# Designing a minibinder against a YqcC family protein

A tryptophan sits in a helix of the target, a bacterial YqcC family protein, with phenylalanines, alanines and an arginine nearby and flexible-looking loops on either side. Facing this site is a 65-residue minibinder with three helices.

Target sequence: MTTRNPREQLEMIETELRHLGLLAGPIQPAEIVSSAFGMAAMSFEQWLVKVFLPRAYEASYKNQWPPQSQVGIAAIRNFDGQDEYASLVTLLCEFDQIAEAYSRQYATT

Starting binder: MLSFDLITFLARVIWAGDFDYEEVMKEVEEMKKEKGGVSKFTEEERRFVEIFEKNYRWYKRKKNQ

Modelled complex:
């Protein structure tokens, strides 16, 4: 069981994305996607860097956590058989668990 | 037609903006009508709808705050 809060977990995810060469420079504002079908042109790796990470940081500052974040299982699917991404997948699975716990905590308070 | 991997698509929608929540909810409602209810969905489709609708209810509560 990790004891990290969601922002701390995002910082670890950011570090791993930089280590893998998927993220360089400052985190940019989340890309605007006009529809769910428009996301088909964006790879899962691009989505993590350009949409997920900036939106998840925004959520961390607002304490607004979706009750069931599904990034970990999506990462398992997308990085299946690619051992170099194993650490990133673990971090994303842990993020989902942390975000869900925080969502329940703030929903009752 | 959903030619995407539903698992990946769900992650993208949950972290998308408000417009995508409403657009996908419309698609979910149409799918229920076309198939005559969730009992006719595949297991993956039922999982998608169950998780998405829980997040949609959260989104609506957040929007009303």
């Amino acid at each position: 069981m990790t004891t990290r809060n969601p922002r701390e977990q995002l910082e670890m995810i950011e570090t791993e994305l930089r280590h893998l060469g998927l993220l360089a420079g400052p985190i940019q504002p989340a890309e605007i996607v006009s529809s769910a079908f428009g996301m088909a042109a964006m790879s899962f790796e691009q989505w993590l860097v350009k949409v997920f990470l900036p939106r998840a940081y925004e959520a961390s500052y607002k304490n607004q956590w979706p009750p069931q974040s599904q990034v970990g299982i999506a990462a398992i699917r997308n990085f299946d058989g690619q051992d170099e991404y194993a650490s990133l997948v673990t971090l994303l699975c842990e993020f989902d668990q942390i975000a869900e716990a925080y969502s329940r905590q703030y929903a009752t308070t | 037609m959903l030619s995407f991997d539903l698992i990946t698509f769900l992650a993208r929608v949950i972290w998308a903006g408000d417009f995508d929540y409403e657009e996908v909810m419309k698609e979910v409602e149409e799918m229920k009508k076309e198939k005559g209810g969730v009992s006719k969905f595949t297991e993956e489709e039922r999982r998608f709808v169950e998780i998405f609708e829980k997040n949609y209810r959260w989104y609506k509560r957040k929007k009303n705050q």

Every structure and binding effect described here is a computational prediction, not a measurement. Each design makes one mutation in the binder and is compared with the running best, which at first is the starting binder.

## 1. Leu10Phe

Q: Would the Leu10Phe variant be a stronger or a weaker candidate for binding the target?

A: Much weaker, the prediction suggests. Leu10, in the binder's first helix, rests against target Gln70. With phenylalanine there, no reliable bound arrangement emerges. A rigid ring may be too bulky for a spot that accommodates leucine.

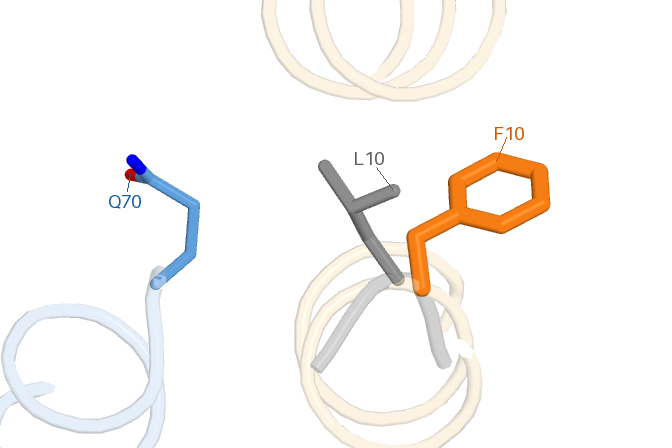
Leu10Phe beside target Gln70, with the old side chain in gray, the new one in orange and target residues in blue. The close-ups each come from a single predicted structure, whose polar contacts are dashed; some don't hold up in repeat predictions, and the text doesn't count them.

## 2. Asn55Asp

Q: Assume Asn55Asp is introduced. Is binding predicted to drop?

A: Yes, steeply. Binder Asn55, in the third helix, touches target Pro67 and hydrogen-bonds to the backbone of target Gln68. The aspartate variant cannot be placed with confidence. Aspartate has nearly the same shape but cannot donate a side-chain hydrogen bond, and its charge may be unwelcome near backbone carbonyls.

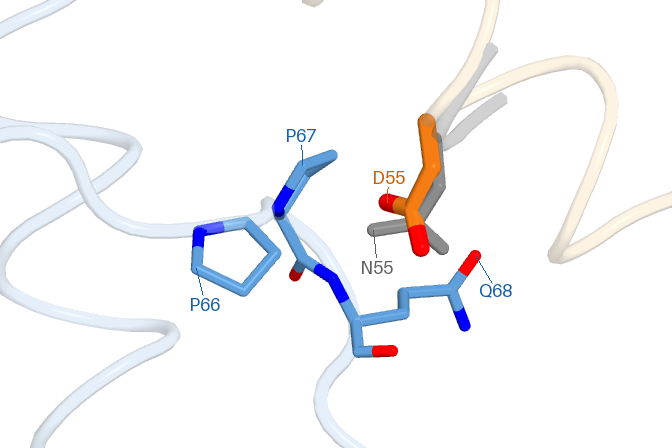
Asn55Asp, laid onto the earlier design's pose, with target Pro66, Pro67 and Gln68.

## 3. Trp15Phe

Q: Does Trp15Phe make a stronger binder, a weaker binder or no change?

A: A far weaker binder, as modelled. Trp15, in the binder's first helix, fills a pocket lined by target Trp47, Phe52, Arg55, Ala56, Ala59, Trp65, Pro66, Ser69 and Phe95. Its side chain hydrogen-bonds to target Ser69, and its backbone to target Arg55.

Phenylalanine picks up target Val71 but loses both bonds, along with the contacts to target Ala59, Trp65, Pro66 and Ser69. The pocket seems to favor tryptophan's larger ring and its NH group.

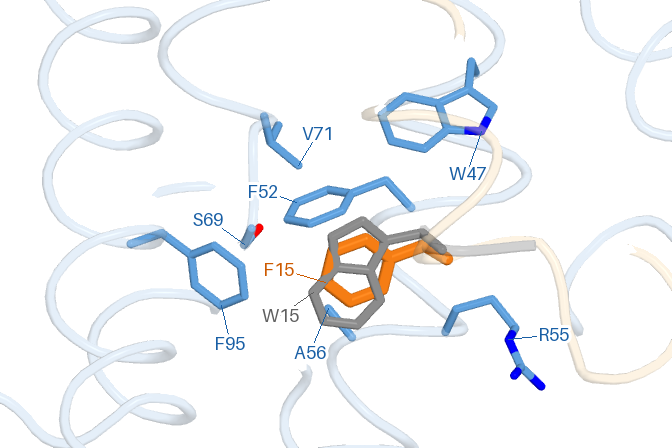
Trp15Phe among target Trp47, Phe52, Arg55, Ala56, Ser69, Val71 and Phe95.

## 4. Leu10Ser

Q: What is the expected binding outcome of Leu10Ser?

A: Probably diminished binding. Serine hardly reaches target Gln70, and binder Asp5 stops packing against target Arg77. The loss is milder than with phenylalanine, suggesting that too little bulk here costs less than too much.

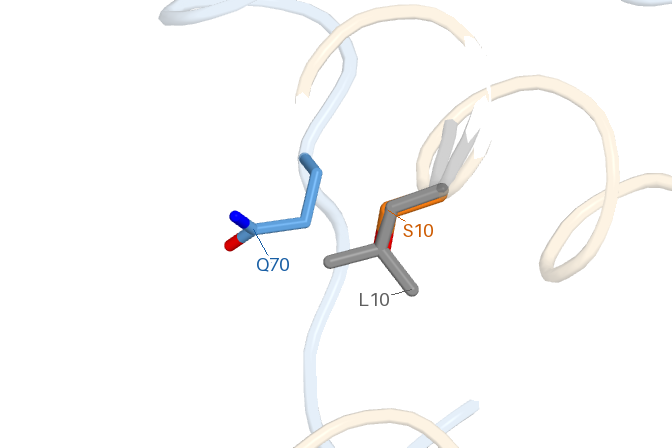
Leu10Ser beside target Gln70.

## 5. Trp58Leu

Q: Is the Trp58Leu variant worth pursuing for binding?

A: No, it is predicted to bind far worse. Binder Trp58, in the third helix, lies along the target loop from Gln64 to Pro67 and hydrogen-bonds to the backbone of target Trp65. Leucine yields no dependable complex. It lacks both the ring NH and the flat face that suits prolines, and either could matter.

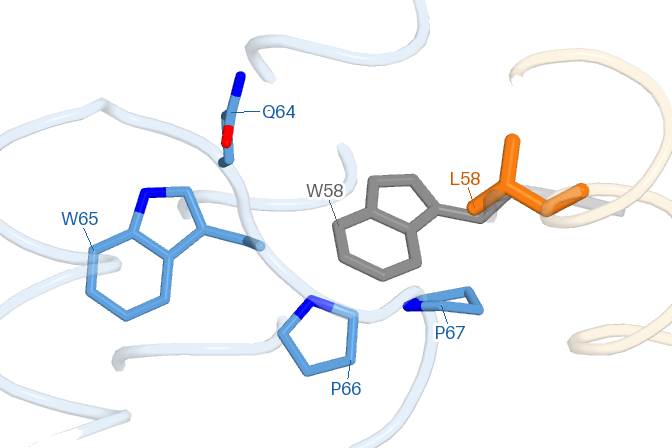
Trp58Leu with target Gln64, Trp65, Pro66 and Pro67.

## 6. Arg47Gly

Q: Does the Arg47Gly variant bind more tightly than the running best?

A: No, less tightly in the model. Binder Arg47 reaches from the third helix to hydrogen-bond with target Gln70, whereas glycine makes no lasting contact. The bond from binder Trp15 to target Arg55 also disappears. Glycine may loosen the helix as well as removing a contact.

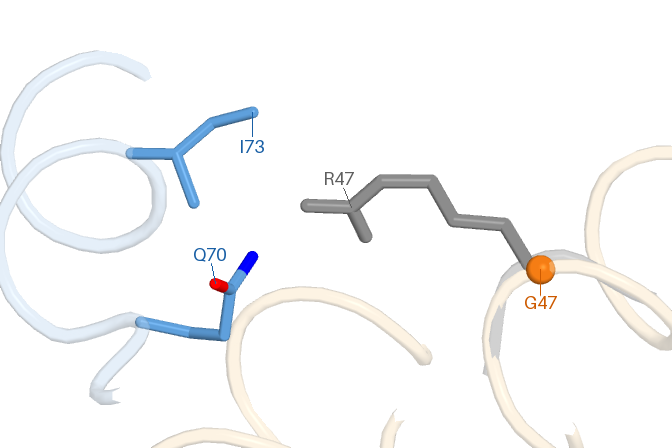
Arg47Gly near target Gln70 and Ile73.

## 7. Asp5Asn

Q: Would Asp5Asn give a stronger or a weaker candidate?

A: A weaker one, by prediction. Asp5, in the loop before the binder's first helix, forms a salt bridge with target Arg77. Neutral asparagine only grazes that arginine, and binder Thr8 loses touch with target Phe44. Since the two side chains are similar in size, the charge is probably what counts.

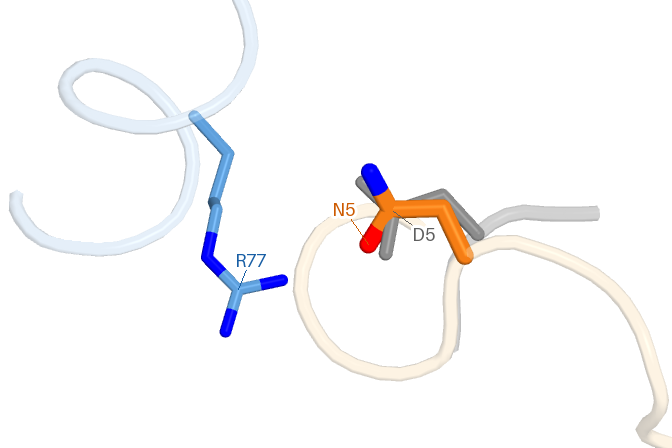
Asp5Asn beside target Arg77.

## 8. Leu10Tyr

Q: Suppose Leu10Tyr is made. Is binding predicted to drop?

A: Yes, by a wide margin. Where leucine lies against target Gln70, tyrosine leaves the binder without a convincing placement. Its hydroxyl could in principle bond to a glutamine, but the result echoes phenylalanine and again points to an ill-fitting ring.

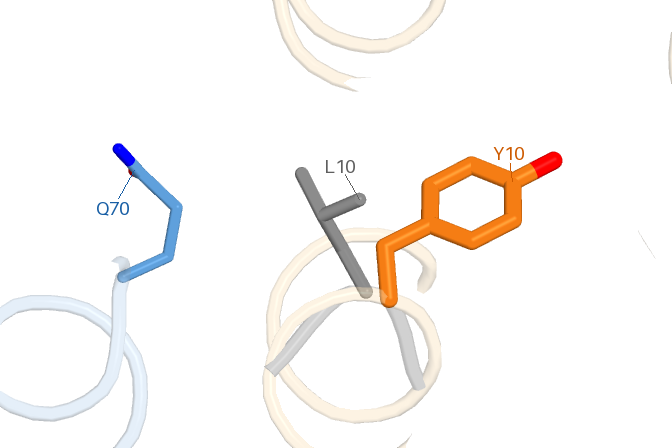
Leu10Tyr beside target Gln70.

## 9. Trp15Ile

Q: Which bin does Trp15Ile belong in: stronger, weaker or unchanged?

A: Weaker, and greatly so in the prediction. No trustworthy complex replaces the one built around Trp15. Isoleucine is hydrophobic, but it is probably too short to span the pocket, and its side chain cannot hydrogen-bond to target Ser69.

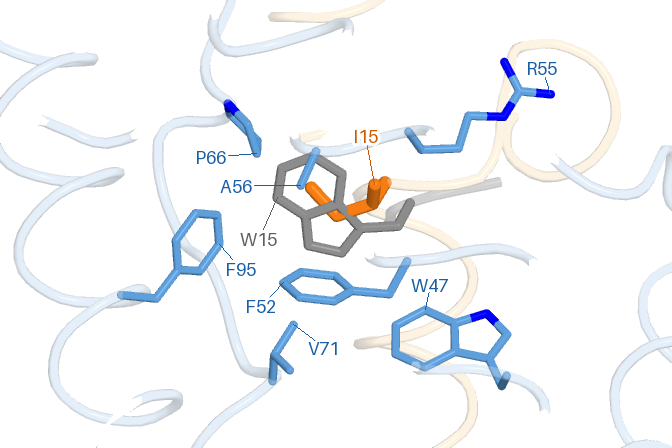
Trp15Ile among target Trp47, Phe52, Arg55, Ala56, Pro66, Val71 and Phe95.

## 10. Trp15Glu

Q: What should we expect of binding with Trp15Glu?

A: Probably a large loss. The model again finds no secure way to seat the binder. Although target Arg55 offers a positive charge nearby, the pocket is mostly nonpolar, and burying a carboxylate in place of the ring is likely to be costly.

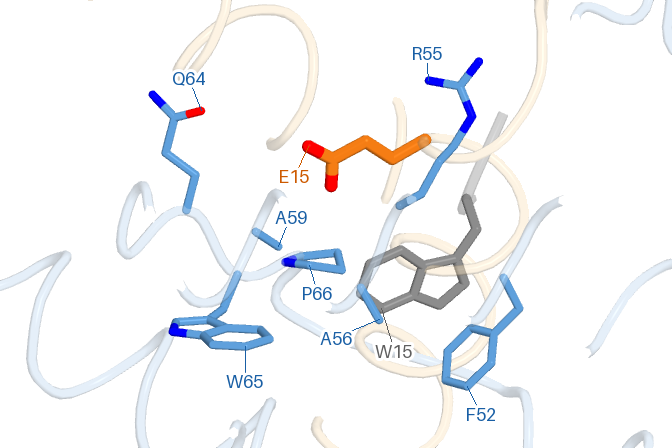
Trp15Glu, laid onto the earlier design's pose, with target Phe52, Arg55, Ala56, Ala59, Gln64, Trp65 and Pro66.

## 11. Arg12Lys

Q: Is Arg12Lys worth pursuing for binding?

A: Yes, it is predicted to bind better. Arg12, in the binder's first helix, lies against target Met39 and Trp47 and hydrogen-bonds to the backbone of target Met39, Met42 and Ser43. Lysine keeps the packing and exchanges the Ser43 bond for one to target Ala40. Its compact tip may fit this backbone loop better.

Elsewhere, binder Phe9 gains contact with target Ala40 and binder Glu23 bonds to the backbone of target Ala36, while binder Thr8, Asp20 and Lys54 each lose a contact. Arg12Lys is carried forward in the running best.

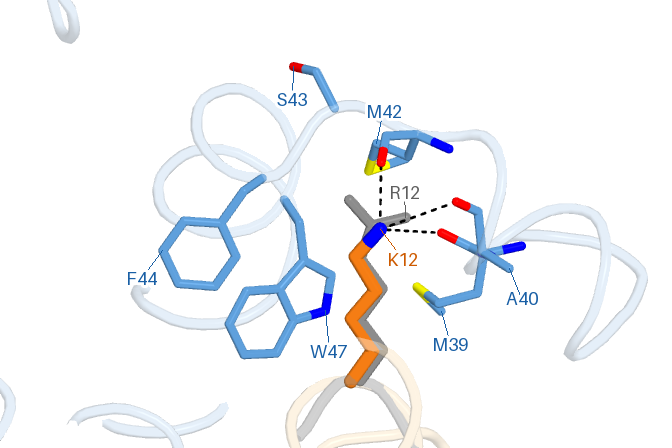
Arg12Lys with target Met39, Ala40, Met42, Ser43, Phe44 and Trp47.

## 12. Lys62Ala

Q: Does the Lys62Ala variant bind more tightly than the running best?

A: No, its computed binding is weaker. Lys62, late in the binder's third helix, leans on target Gln64, which alanine scarcely reaches. Binder Lys54 regains contact with target Gln68, but that apparently does not make up for the shorter side chain.

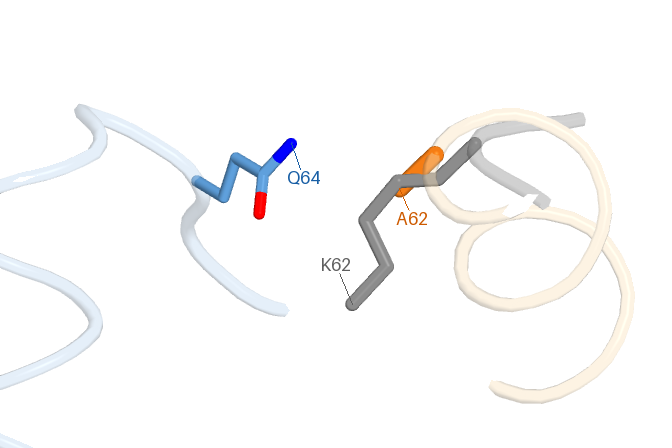
Lys62Ala beside target Gln64.

## 13. Trp15Leu

Q: Would the Trp15Leu variant be a stronger or a weaker candidate?

A: Far weaker, according to the model. Like isoleucine, leucine gives no credible bound structure in place of tryptophan's pocket contacts. With both isomers faring alike, the trouble seems to lie in the missing ring more than in where the chain branches.

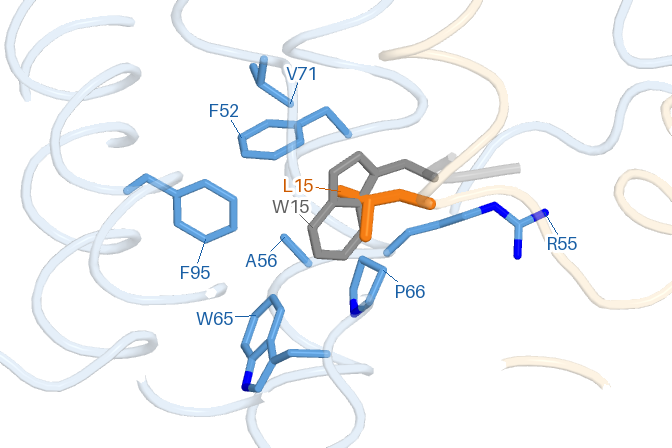
Trp15Leu among target Phe52, Arg55, Ala56, Trp65, Pro66, Val71 and Phe95.

## 14. Gly17Lys

Q: Assume Gly17Lys is introduced. Is binding predicted to drop?

A: No, it is predicted to rise. Gly17, in the loop after the binder's first helix, only brushes target Arg55. Lysine packs against both that arginine and target Ile32. A positive charge beside arginine looks unpromising, so the benefit probably comes from lysine's long hydrocarbon stem.

The interface also shifts. Binder Phe9 meets target Met39, binder Ile14 meets target Ser69, and the backbone of binder Lys12 bonds to target Trp47. Binder Asp20 and Asn55 each give up a hydrogen bond, and binder Glu23 a packing contact. The running best now carries Arg12Lys and Gly17Lys.

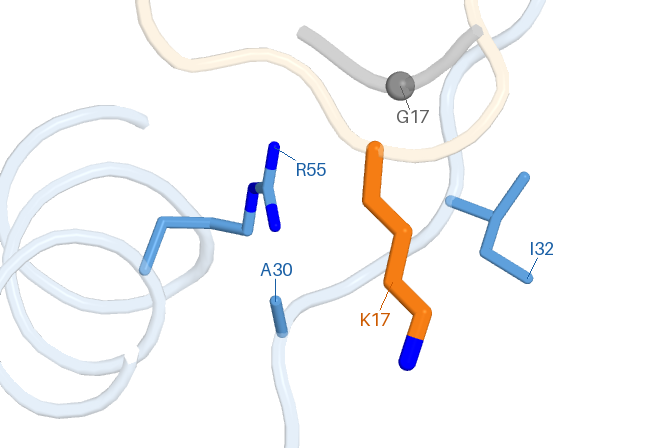
Gly17Lys with target Ala30, Ile32 and Arg55.

## 15. Lys12Met

Q: Is Lys12Met a stronger binder, a weaker binder or no different?

A: A much weaker binder, as computed. Methionine preserves the packing against target Met39 and Trp47, but cannot make lysine's hydrogen bonds to the backbone of target Met39 and Met42. Binder Glu23 and Asn55 lose bonds to the target backbone too. This comparison suggests that the charged tip matters as well as the stem.

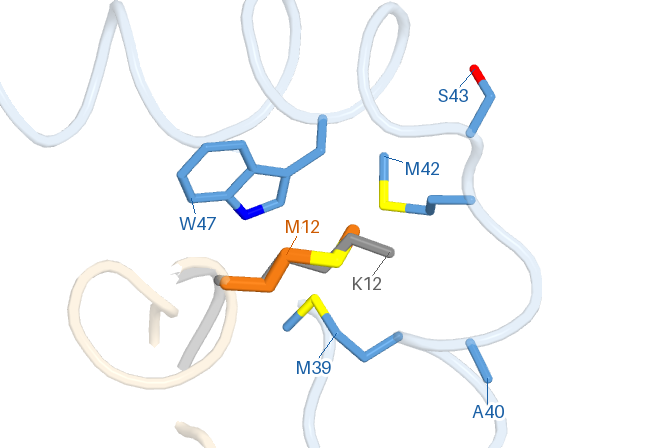
Lys12Met with target Met39, Ala40, Met42, Ser43 and Trp47.

## 16. Phe9Gly

Q: What is the expected outcome of Phe9Gly?

A: Probably much diminished binding. Phe9, in the binder's first helix, covers target Ala36 and Met39, and glycine holds on to neither. Binder Lys12, Ile14 and Phe19 also lose contacts, despite gains by binder Lys54 and Asn55 at target Gln68. Both the lost nonpolar surface and a less stable helix could contribute.

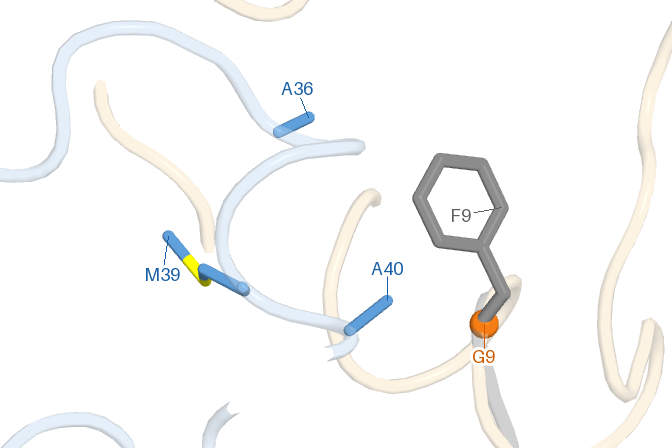
Phe9Gly near target Ala36, Met39 and Ala40.

## 17. Trp15Phe

Q: With lysines now at binder positions 12 and 17, is Trp15Phe worth pursuing?

A: No, it is predicted to bind worse, though the drop is smaller than in design 3. This time phenylalanine keeps the backbone bond to target Arg55 and still touches target Pro66 and Ser69, which may soften the loss. It nevertheless gives up target Trp47, Ala59 and Trp65, and the hydrogen bond to target Ser69.

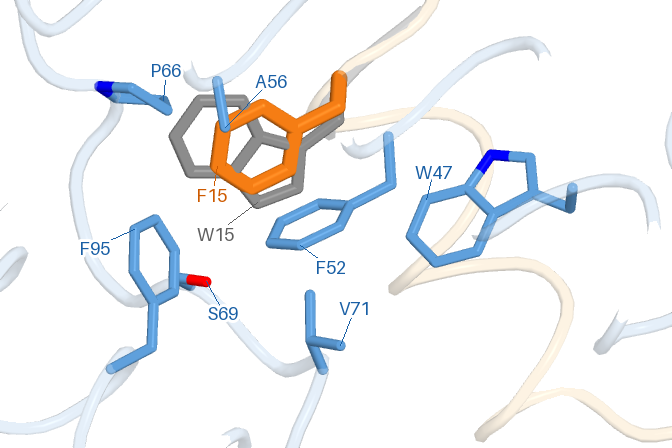
Trp15Phe among target Trp47, Phe52, Ala56, Pro66, Ser69, Val71 and Phe95.

## 18. Lys12Arg

Q: Does the Lys12Arg variant bind more tightly than the running best?

A: No, far less tightly by prediction. Arginine still bonds to the backbone of target Met39 and Met42, and it adds contact with target Phe44. However, its backbone bond to target Trp47 is gone, as are the links from binder Ile14 to target Gln70 and from binder Glu23 to target Ala36. These changes only partly explain so large a drop, though the bulkier tip may displace its neighbors.

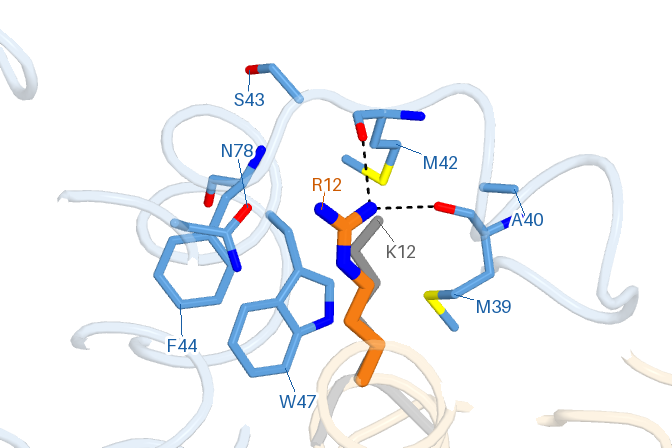
Lys12Arg with target Met39, Ala40, Met42, Ser43, Phe44, Trp47 and Asn78.

## 19. Lys12Ile

Q: Would Lys12Ile make a stronger or a weaker candidate?

A: A far weaker one, the model indicates. Isoleucine touches target Met39 and Trp47 but makes none of lysine's hydrogen bonds. Contact with target Met39 passes from binder Phe9 to binder Phe4, and binder Trp15 trades target Ala59 for Val71. As with methionine, nonpolar packing alone seems insufficient.

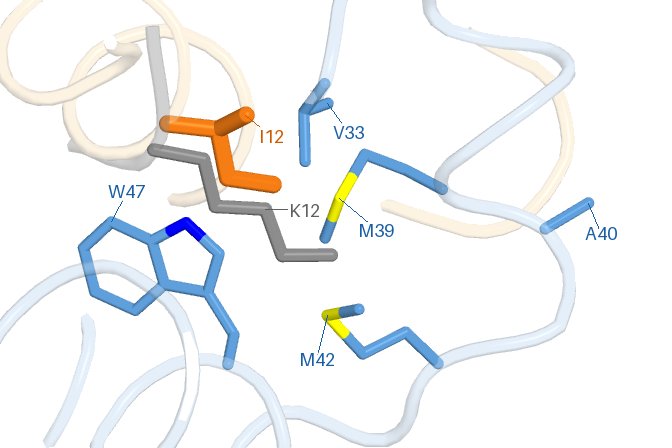
Lys12Ile with target Val33, Met39, Ala40, Met42 and Trp47.

## What this target wants from a binder

The best design overall is design 14, which combines Arg12Lys and Gly17Lys. It has a confidently modelled interface and is predicted to bind far better than the starting binder.

Final binder: MLSFDLITFLAKVIWAKDFDYEEVMKEVEEMKKEKGGVSKFTEEERRFVEIFEKNYRWYKRKKNQ

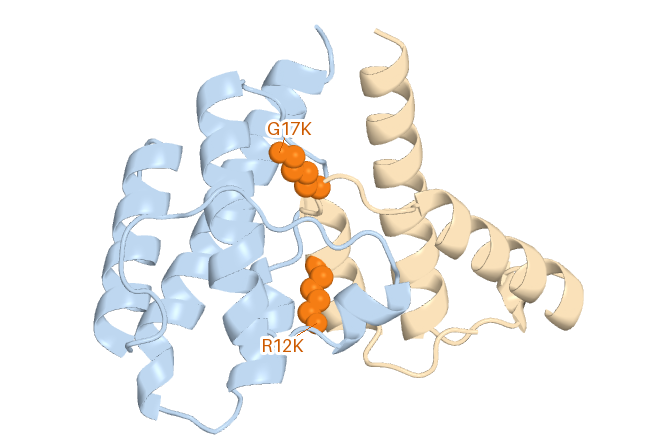
The whole final complex, with the target in pale blue, the binder in pale orange and the side chains that differ from the start as orange spheres.

The predictions favor two binder tryptophans. Trp15 fills the pocket around target Phe52 and Phe95 and bonds to target Ser69, while Trp58 lies along the loop containing target Pro66 and Pro67. Every smaller replacement tried at either position lowers predicted binding.

They also favor two lysines, apparently for different reasons. Binder Lys12 offers a compact, charged donor to the backbone of target Met39 and Met42, where arginine, methionine and isoleucine all fare worse. Binder Lys17 supplies a long side chain against target Ile32 and Arg55.

Around these, the models prefer a negative charge at binder position 5 for target Arg77, a large nonpolar group at 9, a medium-sized aliphatic one at 10 and a neutral amide at 55. They advise against rings or serine at 10 and aspartate at 55. They also disfavor trimming binder Arg47 or Lys62, although neither keeps a steady target contact in the final model.